User: The target is gamma-soluble NSF attachment protein from flowering plants (Mesangiospermae), and the design is a 91-residue minibinder.

Target sequence: MPDHQIAAMEPDPIAVGASSSPARASELYRECGRPQPASDALAKGASALEEKSPEEAIKMYDEACSVLEEDGKEQMAFDLYHAAAALYIKMVKYSDAGALFLRLGSAADKCNAINSQCKAYLSAIIIYLYTHDF

Starting binder: GSDDFFESIYKMFKKKLKEKLKDSSEEEALEALIKSIDDIFDELKKEIRKELKRNGFSPGQIDSFISDLDDQFSWLIDIIRSAEKKRKKKK

The predicted pose of the binder on its target:
Amino acid sequence: MPDHQIAAMEPDPIAVGASSSPARASELYRECGRPQPASDALAKGASALEEKSPEEAIKMYDEACSVLEEDGKEQMAFDLYHAAAALYIKMVKYSDAGALFLRLGSAADKCNAINSQCKAYLSAIIIYLYTHDF
Amino acid sequence: GSDDFFESIYKMFKKKLKEKLKDSSEEEALEALIKSIDDIFDELKKEIRKELKRNGFSPGQIDSFISDLDDQFSWLIDIIRSAEKKRKKKK
Repeated sequence: MPDHQIAAMEPDPIAVGASSSPARASELYRECGRPQPASDALAKGASALEEKSPEEAIKMYDEACSVLEEDGKEQMAFDLYHAAAALYIKMVKYSDAGALFLRLGSAADKCNAINSQCKAYLSAIIIYLYTHDF
Repeated sequence: GSDDFFESIYKMFKKKLKEKLKDSSEEEALEALIKSIDDIFDELKKEIRKELKRNGFSPGQIDSFISDLDDQFSWLIDIIRSAEKKRKKKK
């Protein structure tokens, strides 16, 4: 039987083996050429770590964004940028949040996503004004 | 490019905010800052509508775009408010 039929009937072995280690799941998905599941695993891991280990959660969000950006899927990373920026704000790291919004604006520019670009730059402006960065 | 637009908006906000804060007292800083940014944001929305109309966008498209900006602004301000309340309560 063709591989198509076998793959459709079997559970995803990466998802089964990844239940306790988002980083390992992400590595396996990337090795299989599946960047979107890899990014999803990192994002879920980051969300779970926000309270206990916010610095590690930030690193996981950044890696999730990079996985998608390297695959040319920048628009799929927009929500991850927002989650990471929100976490930086909750950590009272406003300058880092502002920088992340500028990075999001640049990514949106590459995608010609004018609405997202405008929202990102507006958010960066508000953050910088709030920090009195005149 | 888009950098020129960003710089123009930033300079406009900075100038208007600086003027409003000259008269503010210290204890009202957060809410006064939010109020001032909100007022300037209202003026910015009027200019964005004008520019979108000049570029041929329909009224429905313009309303949707402005609504998205409103949602982003409210989301961001809410997070900042919450973070500042936690920081002040630690003292």

What is the site like?

Expert: It is mostly helical, centred on a hydrophobic stretch from target C118 to Y130. Binder helices 1 and 2 cover part of it, while helix 3 also reaches target H82, A86, I89 and F101. The structures are predictions, and every binding outcome is computed from their interfaces, not measured.

User: What does L69A do?

Expert: The mutant is predicted to bind more weakly than the start. Binder L69, in helix 3, rests against target C118 and K119. Alanine loses both and only grazes target L122, probably leaving a gap. The hydrogen bond from binder D68 to target N115 also goes.

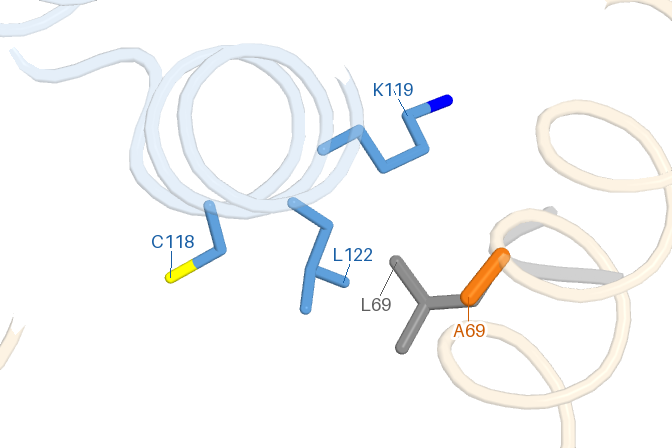
L69A beside target C118, K119 and L122, with the old side chain gray, the new one orange and target residues blue. Throughout, dashed lines are the polar contacts of just the one model drawn; the discussion ignores those that don't recur across predictions.

User: And Y10E+I34L+Q72E?

Expert: The modelled interface deteriorates. In helix 1, binder Y10 covers target I125 and L129 and hydrogen-bonds to the D133 backbone, whereas glutamate just brushes Y128. Binder L34 gains target Y130, and binder E72 retains the hydrogen bonds to target H82 and S123. Losing the ring is a plausible cause, though it is not isolated.

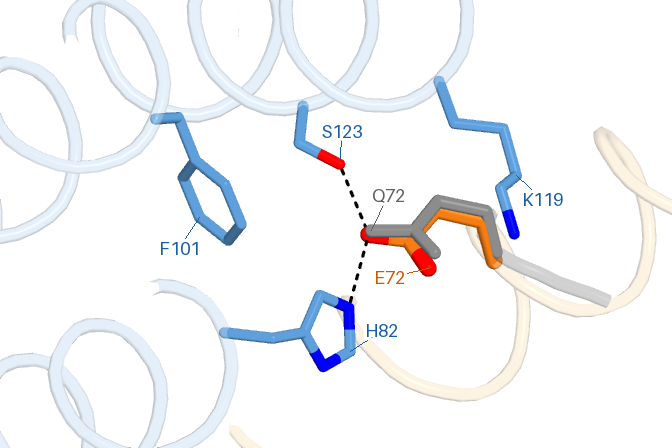
Q72E with target H82, F101, K119 and S123.

User: How does F73W+L76F+E84P fare?

Expert: It is far less likely to bind, by the model, which cannot place it reliably. In the start, these helix 3 residues meet target F101, I126, Y130 and their neighbours. Larger rings may crowd the interface, and proline may distort the helix.

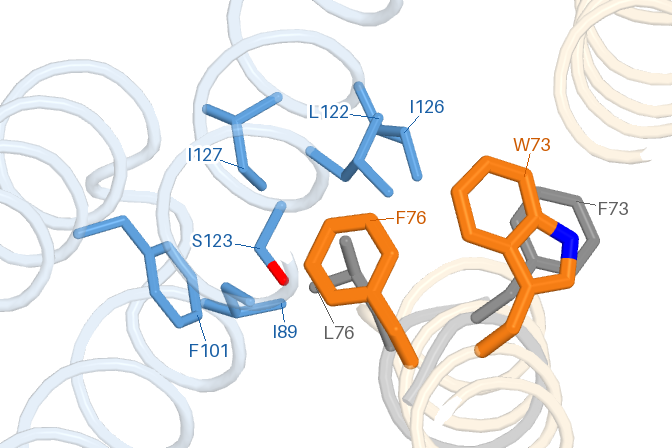
L76F and F73W among target I89, F101, L122, S123, I126 and I127.

User: What about F65Y+L76R+A83G?

Expert: This set is predicted to be very harmful, and its binding position is uncertain. Arginine would put a charge where binder L76 meets target F101, I126 and I127. Glycine also removes the methyl facing target I89, and tyrosine adds a hydroxyl near target N115 and C118, so the blame cannot be assigned.

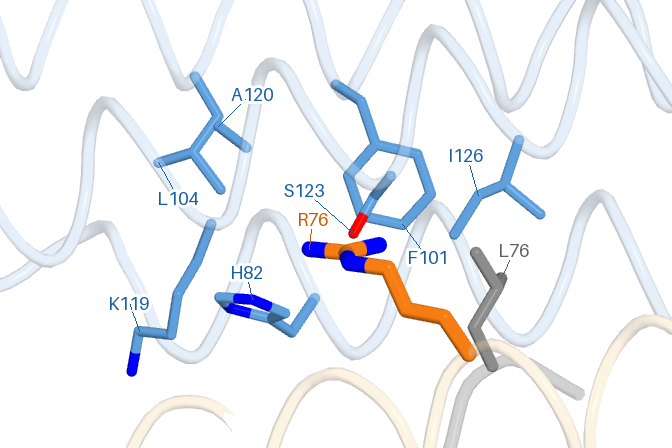
L76R laid onto the earlier pose, near target F101, K119, S123 and I126.

User: What happens with F13Y+Q72A+L76S?

Expert: Much weaker binding is predicted, with no dependable arrangement to inspect. Alanine cannot make binder Q72's hydrogen bonds, serine lacks binder L76's hydrophobic bulk, and tyrosine adds polarity near target L129. Any of these could contribute.

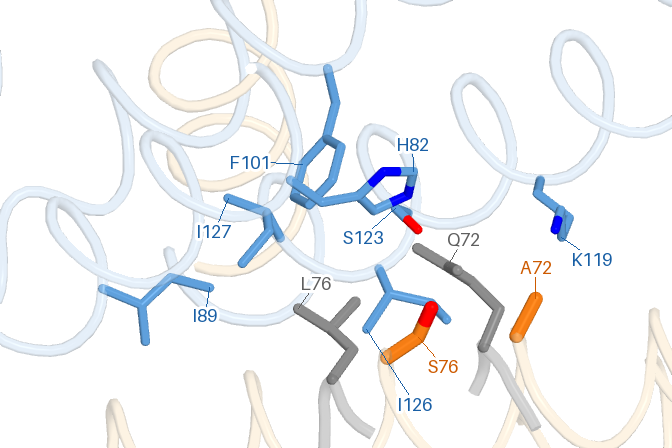
L76S and Q72A laid onto the earlier pose, with target H82, F101, S123 and I126.

User: And L33R+Q72S+A83Q?

Expert: By the model, binding becomes far less likely, and the placement is unreliable. Binder L33, in helix 2, and A83, in helix 3, originally touch target Y130 and I89 respectively. Longer polar groups may suit those spots poorly, and serine may be too short to replace binder Q72.

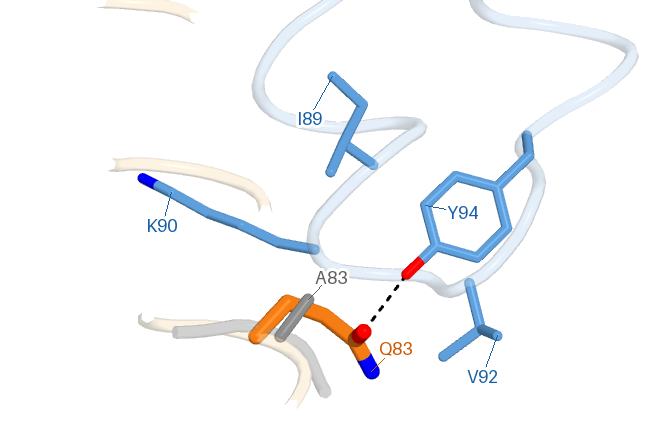
A83Q near target I89, K90, V92 and Y94.

User: What does S2M do?

Expert: The mutant is predicted to bind more tightly and replaces the start as the current lead. At the beginning of helix 1, serine skims target Q117 and Y121, while methionine skims I114, Q117 and C118. Elsewhere, binder L44 and L69 gain contact with target L122. A nonpolar side chain may help the binder settle, though such light touches explain little.

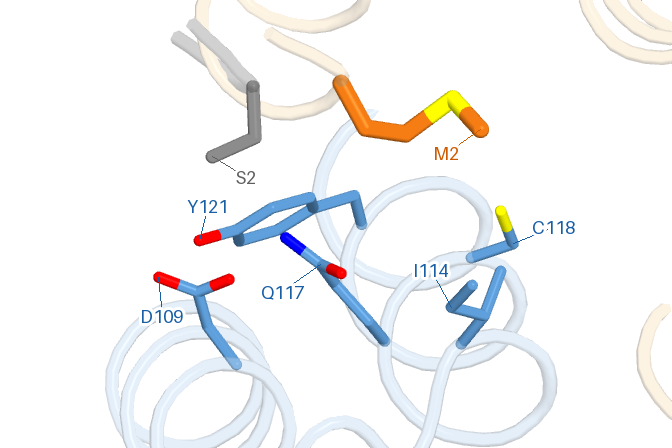
S2M with target D109, I114, Q117, C118 and Y121.

User: How about G1S+I9V+L30P?

Expert: The modelled interface improves, so all three join S2M in the current lead. Binder position 1 still has no steady contact, while V9 sits more firmly against target I125 than isoleucine does. In helix 2, binder L30 contacts target H132, whereas proline only grazes Y130. Binder F13 gains target I126, and binder I37 gains target Y130, although other contacts lapse. No single mutation can take the credit.

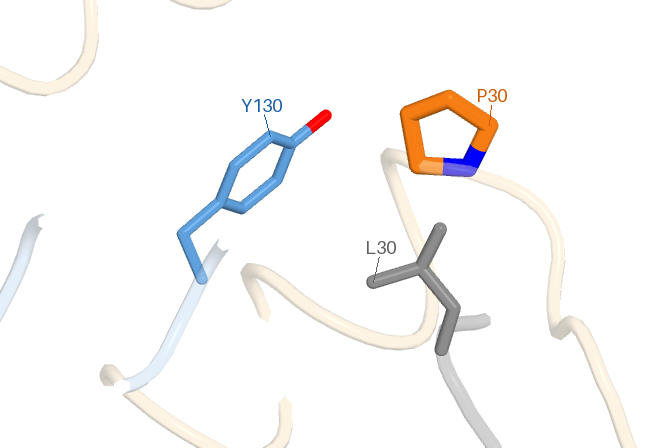
L30P near target Y130, with the old binder laid onto the new pose.

User: What comes of D3P+L44Q+D68F?

Expert: It is predicted to bind far more weakly, with no trustworthy pose. Binder D3 hydrogen-bonds to target Q117 and Y121, and binder D68 to target N115; neither replacement side chain can do so. Glutamine also brings a polar group near target L122. Their separate effects are unknown.

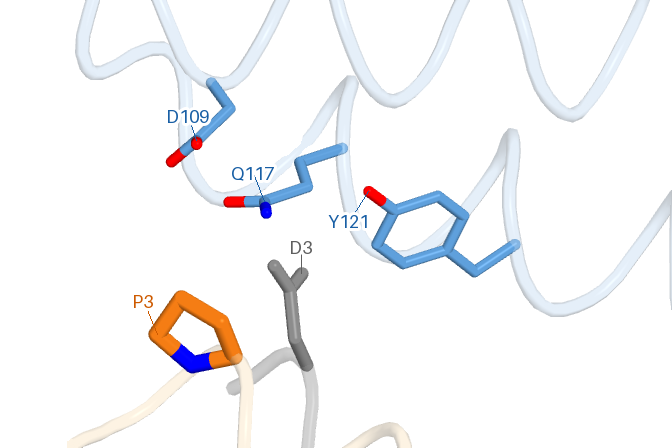
D3P laid onto the earlier pose, beside target D109, Q117 and Y121.

User: And F6S?

Expert: That mutation is predicted to be harmful. In helix 1, binder F6 nestles among target C118, Y121 and I125, but serine merely brushes I114, Q117 and C118. Binder M2, D3 and V9 lose contacts too, suggesting that the ring anchors this end of the helix.

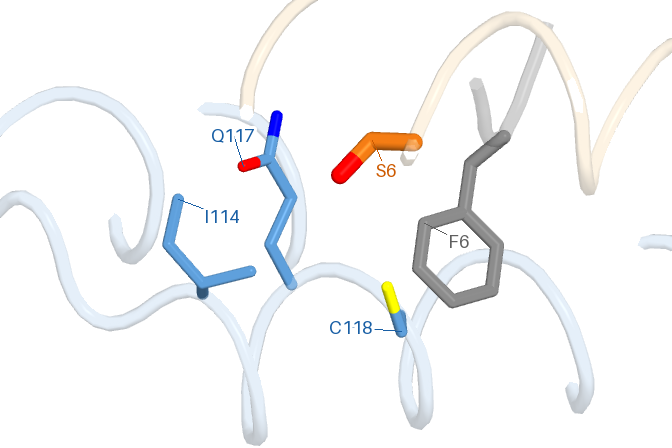
F6S near target I114, Q117 and C118, with the old binder laid onto the new pose.

User: How does K18R+F65R+E84G compare?

Expert: It is less likely to bind than the current lead, by the model. Binder R18 gains target F134, but binder R65 only skims target I114 and N115, where phenylalanine lies against N115 and C118. Glycine removes binder E84's hydrogen bonds to target Y94 and Y130. The helix 3 losses seem to outweigh the gain.

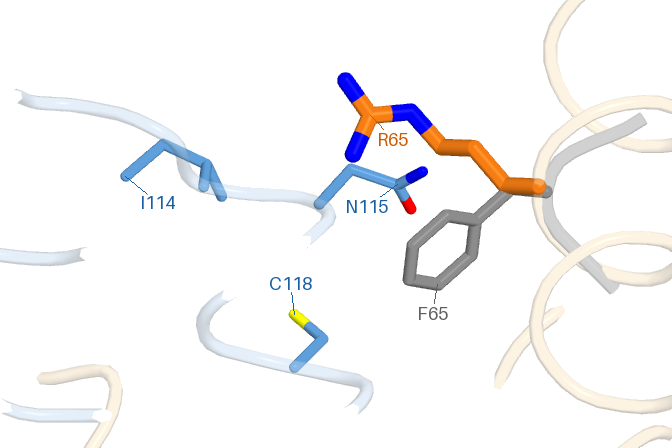
F65R with target I114, N115 and C118.

User: What about I80Y?

Expert: The modelled interface gets worse. Binder I80, in helix 3, fits against target I127 and Y130, and tyrosine trades I127 for Y94. Binder F13 and I37 lose target I126, while binder F41 loses target L122 as binder F6 gains it. The bigger ring may shift how the helices sit.

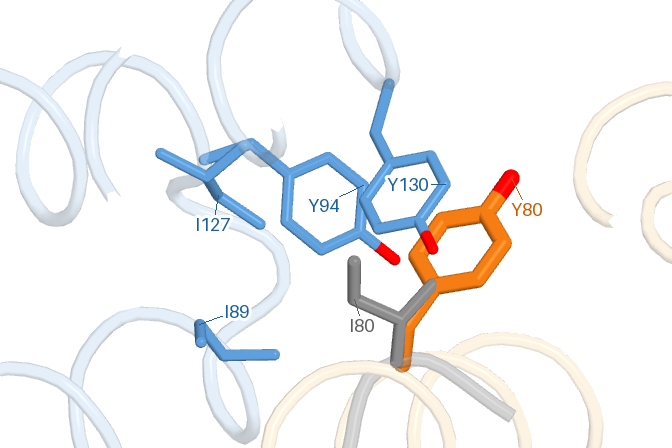
I80Y among target I89, Y94, I127 and Y130.

User: And E84K?

Expert: Weaker binding is predicted. Lysine still lies against target Y130 but loses binder E84's hydrogen bonds to target Y94 and Y130. A carboxylate can accept hydrogen bonds from tyrosine hydroxyls and lysine's charged amine cannot, which probably explains the difference.

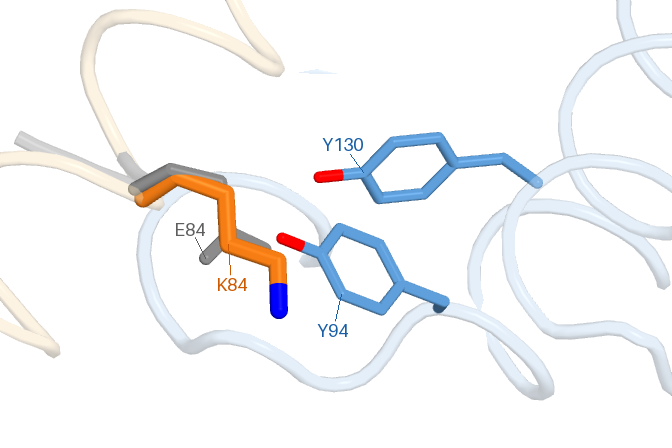
E84K beside target Y94 and Y130.

User: What does F13W+F73L+R87D do?

Expert: The combination is predicted to be harmless but no better, and is not carried forward. Binder W13 adds target L122 to phenylalanine's contacts, binder L73 keeps target I126, and binder D87 loses arginine's contact with target V92. With further shifts elsewhere, gains and losses may cancel.

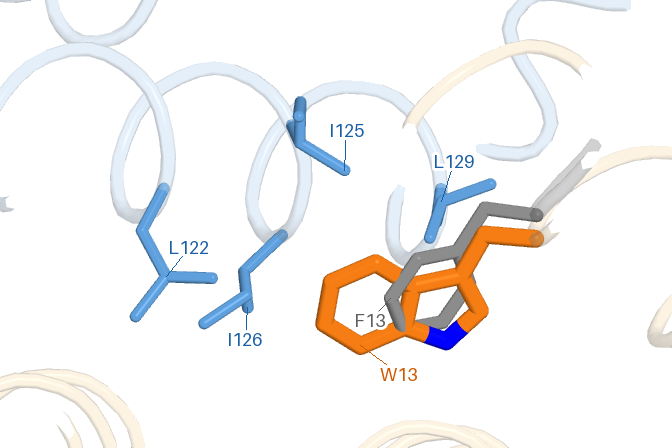
F13W with target L122, I125, I126 and L129.

User: How about F41L?

Expert: The model makes this mutant less likely to bind. Binder F41, in helix 2, reaches target L122, whereas leucine contacts I126 instead. Binder F73 picks up target L122, but binder D3, V9 and I37 lose contacts. Side-chain shape seems to matter here as well as hydrophobicity.

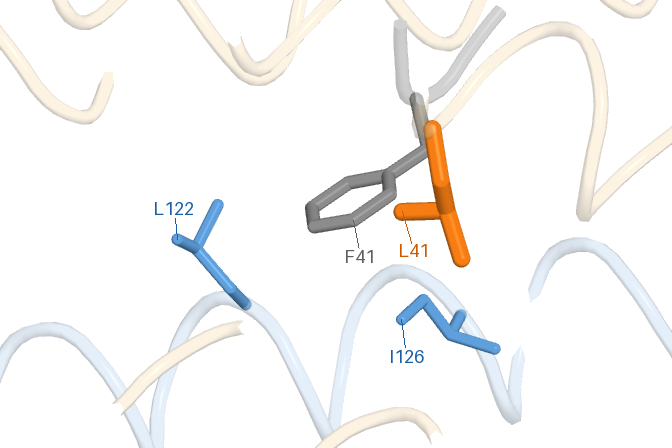
F41L near target L122 and I126.

User: What happens with D3L?

Expert: It is predicted to be helpful and becomes part of the current lead. In helix 1, binder D3 hydrogen-bonds to target Q117 and Y121 but sits near the like-charged D109. Leucine gives up those bonds and lies against the Y121 ring, plausibly replacing repulsion with hydrophobic contact. Binder Y10, L44 and F65 gain contacts, while V9 and F13 lose some.

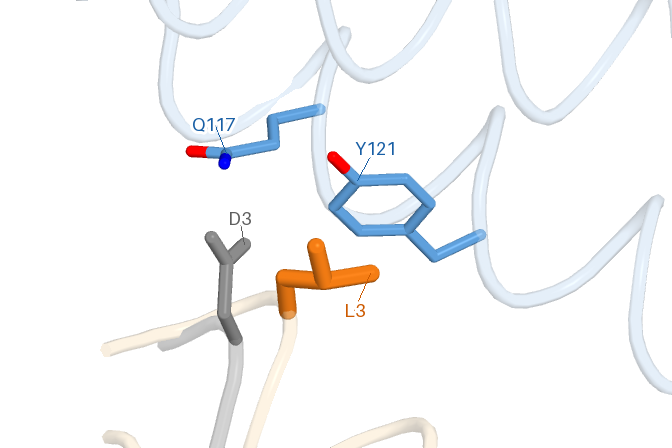
D3L beside target Q117 and Y121.

User: And L17V?

Expert: Predicted binding is about the same, so the current lead keeps leucine. At this helix 1 position, both side chains touch target L129 and F134, suggesting that the smaller one is sufficient.

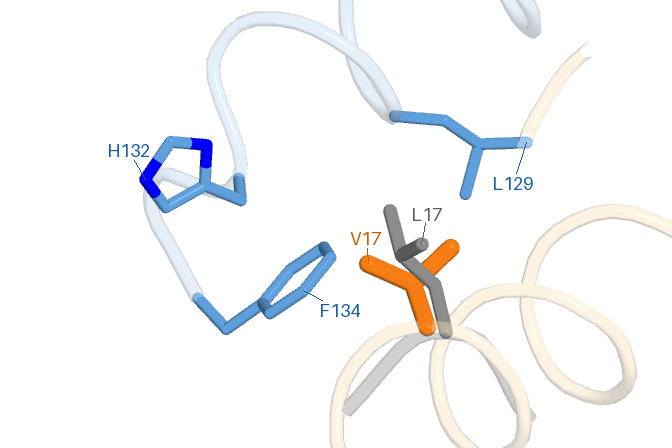
L17V with target L129, H132 and F134.

User: What about L76V?

Expert: The modelled interface is about as good as before, and the mutation is not kept. Like binder L76, valine contacts target S123 and I126, but it exchanges F101 for I127. The position seems to tolerate a smaller aliphatic residue.

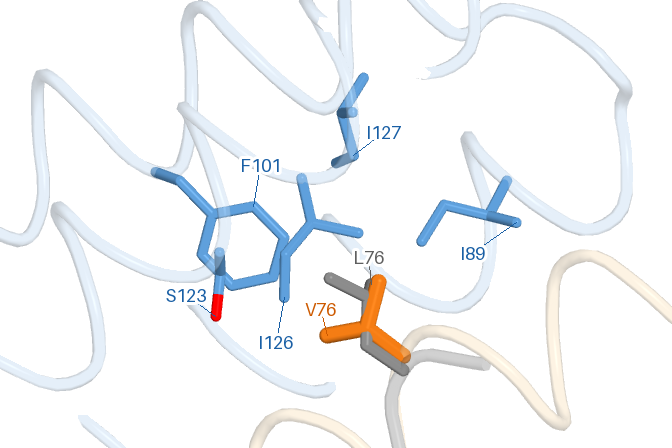
L76V among target I89, F101, S123, I126 and I127.

User: Which design comes out best overall?

Expert: The one carrying G1S+S2M+D3L+I9V+L30P. It is predicted to bind far more tightly than the start, and its interface is modelled with confidence.

Final binder: SMLDFFESVYKMFKKKLKEKLKDSSEEEAPEALIKSIDDIFDELKKEIRKELKRNGFSPGQIDSFISDLDDQFSWLIDIIRSAEKKRKKKK

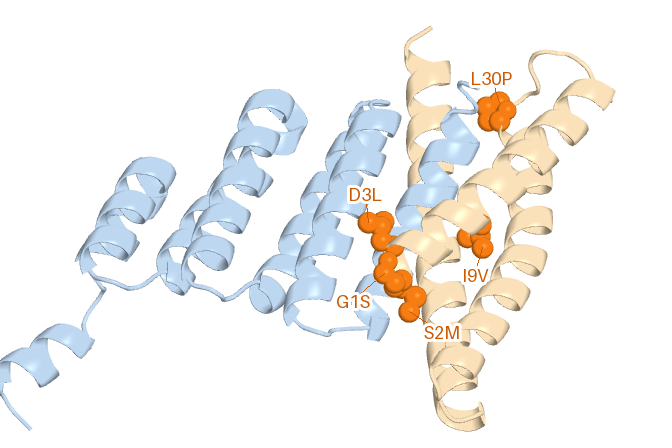
The whole final complex, with the target pale blue, the binder pale orange and side chains that differ from the start as orange spheres.

User: So what does this target want from a binder?

Expert: The predictions favor well-fitted hydrophobic cover from target C118 to Y130. On the binder, that means aromatic rings at F6 and F41, and probably Y10 and F65, with aliphatic residues at L69, L76 and I80. Binder W75 and I79 extend the cover towards target A86, though neither is varied. Nonpolar residues are favored at binder positions 2 and 3, and valine is tolerated at 17 and 76.

Polar contacts border that surface. Binder E84 accepts hydrogen bonds from target Y94 and Y130, and has the clearest support. Binder Q72 bonds to target H82 and S123, and binder D68 to target N115, but neither is changed alone.

The predictions argue against shrinking binder F6, F41 or L69, putting tyrosine at 80, reversing the charge at 84, or leaving an acid near target D109. Aromatic, charged or small polar residues at binder position 76 also look risky, although each appears only alongside other mutations.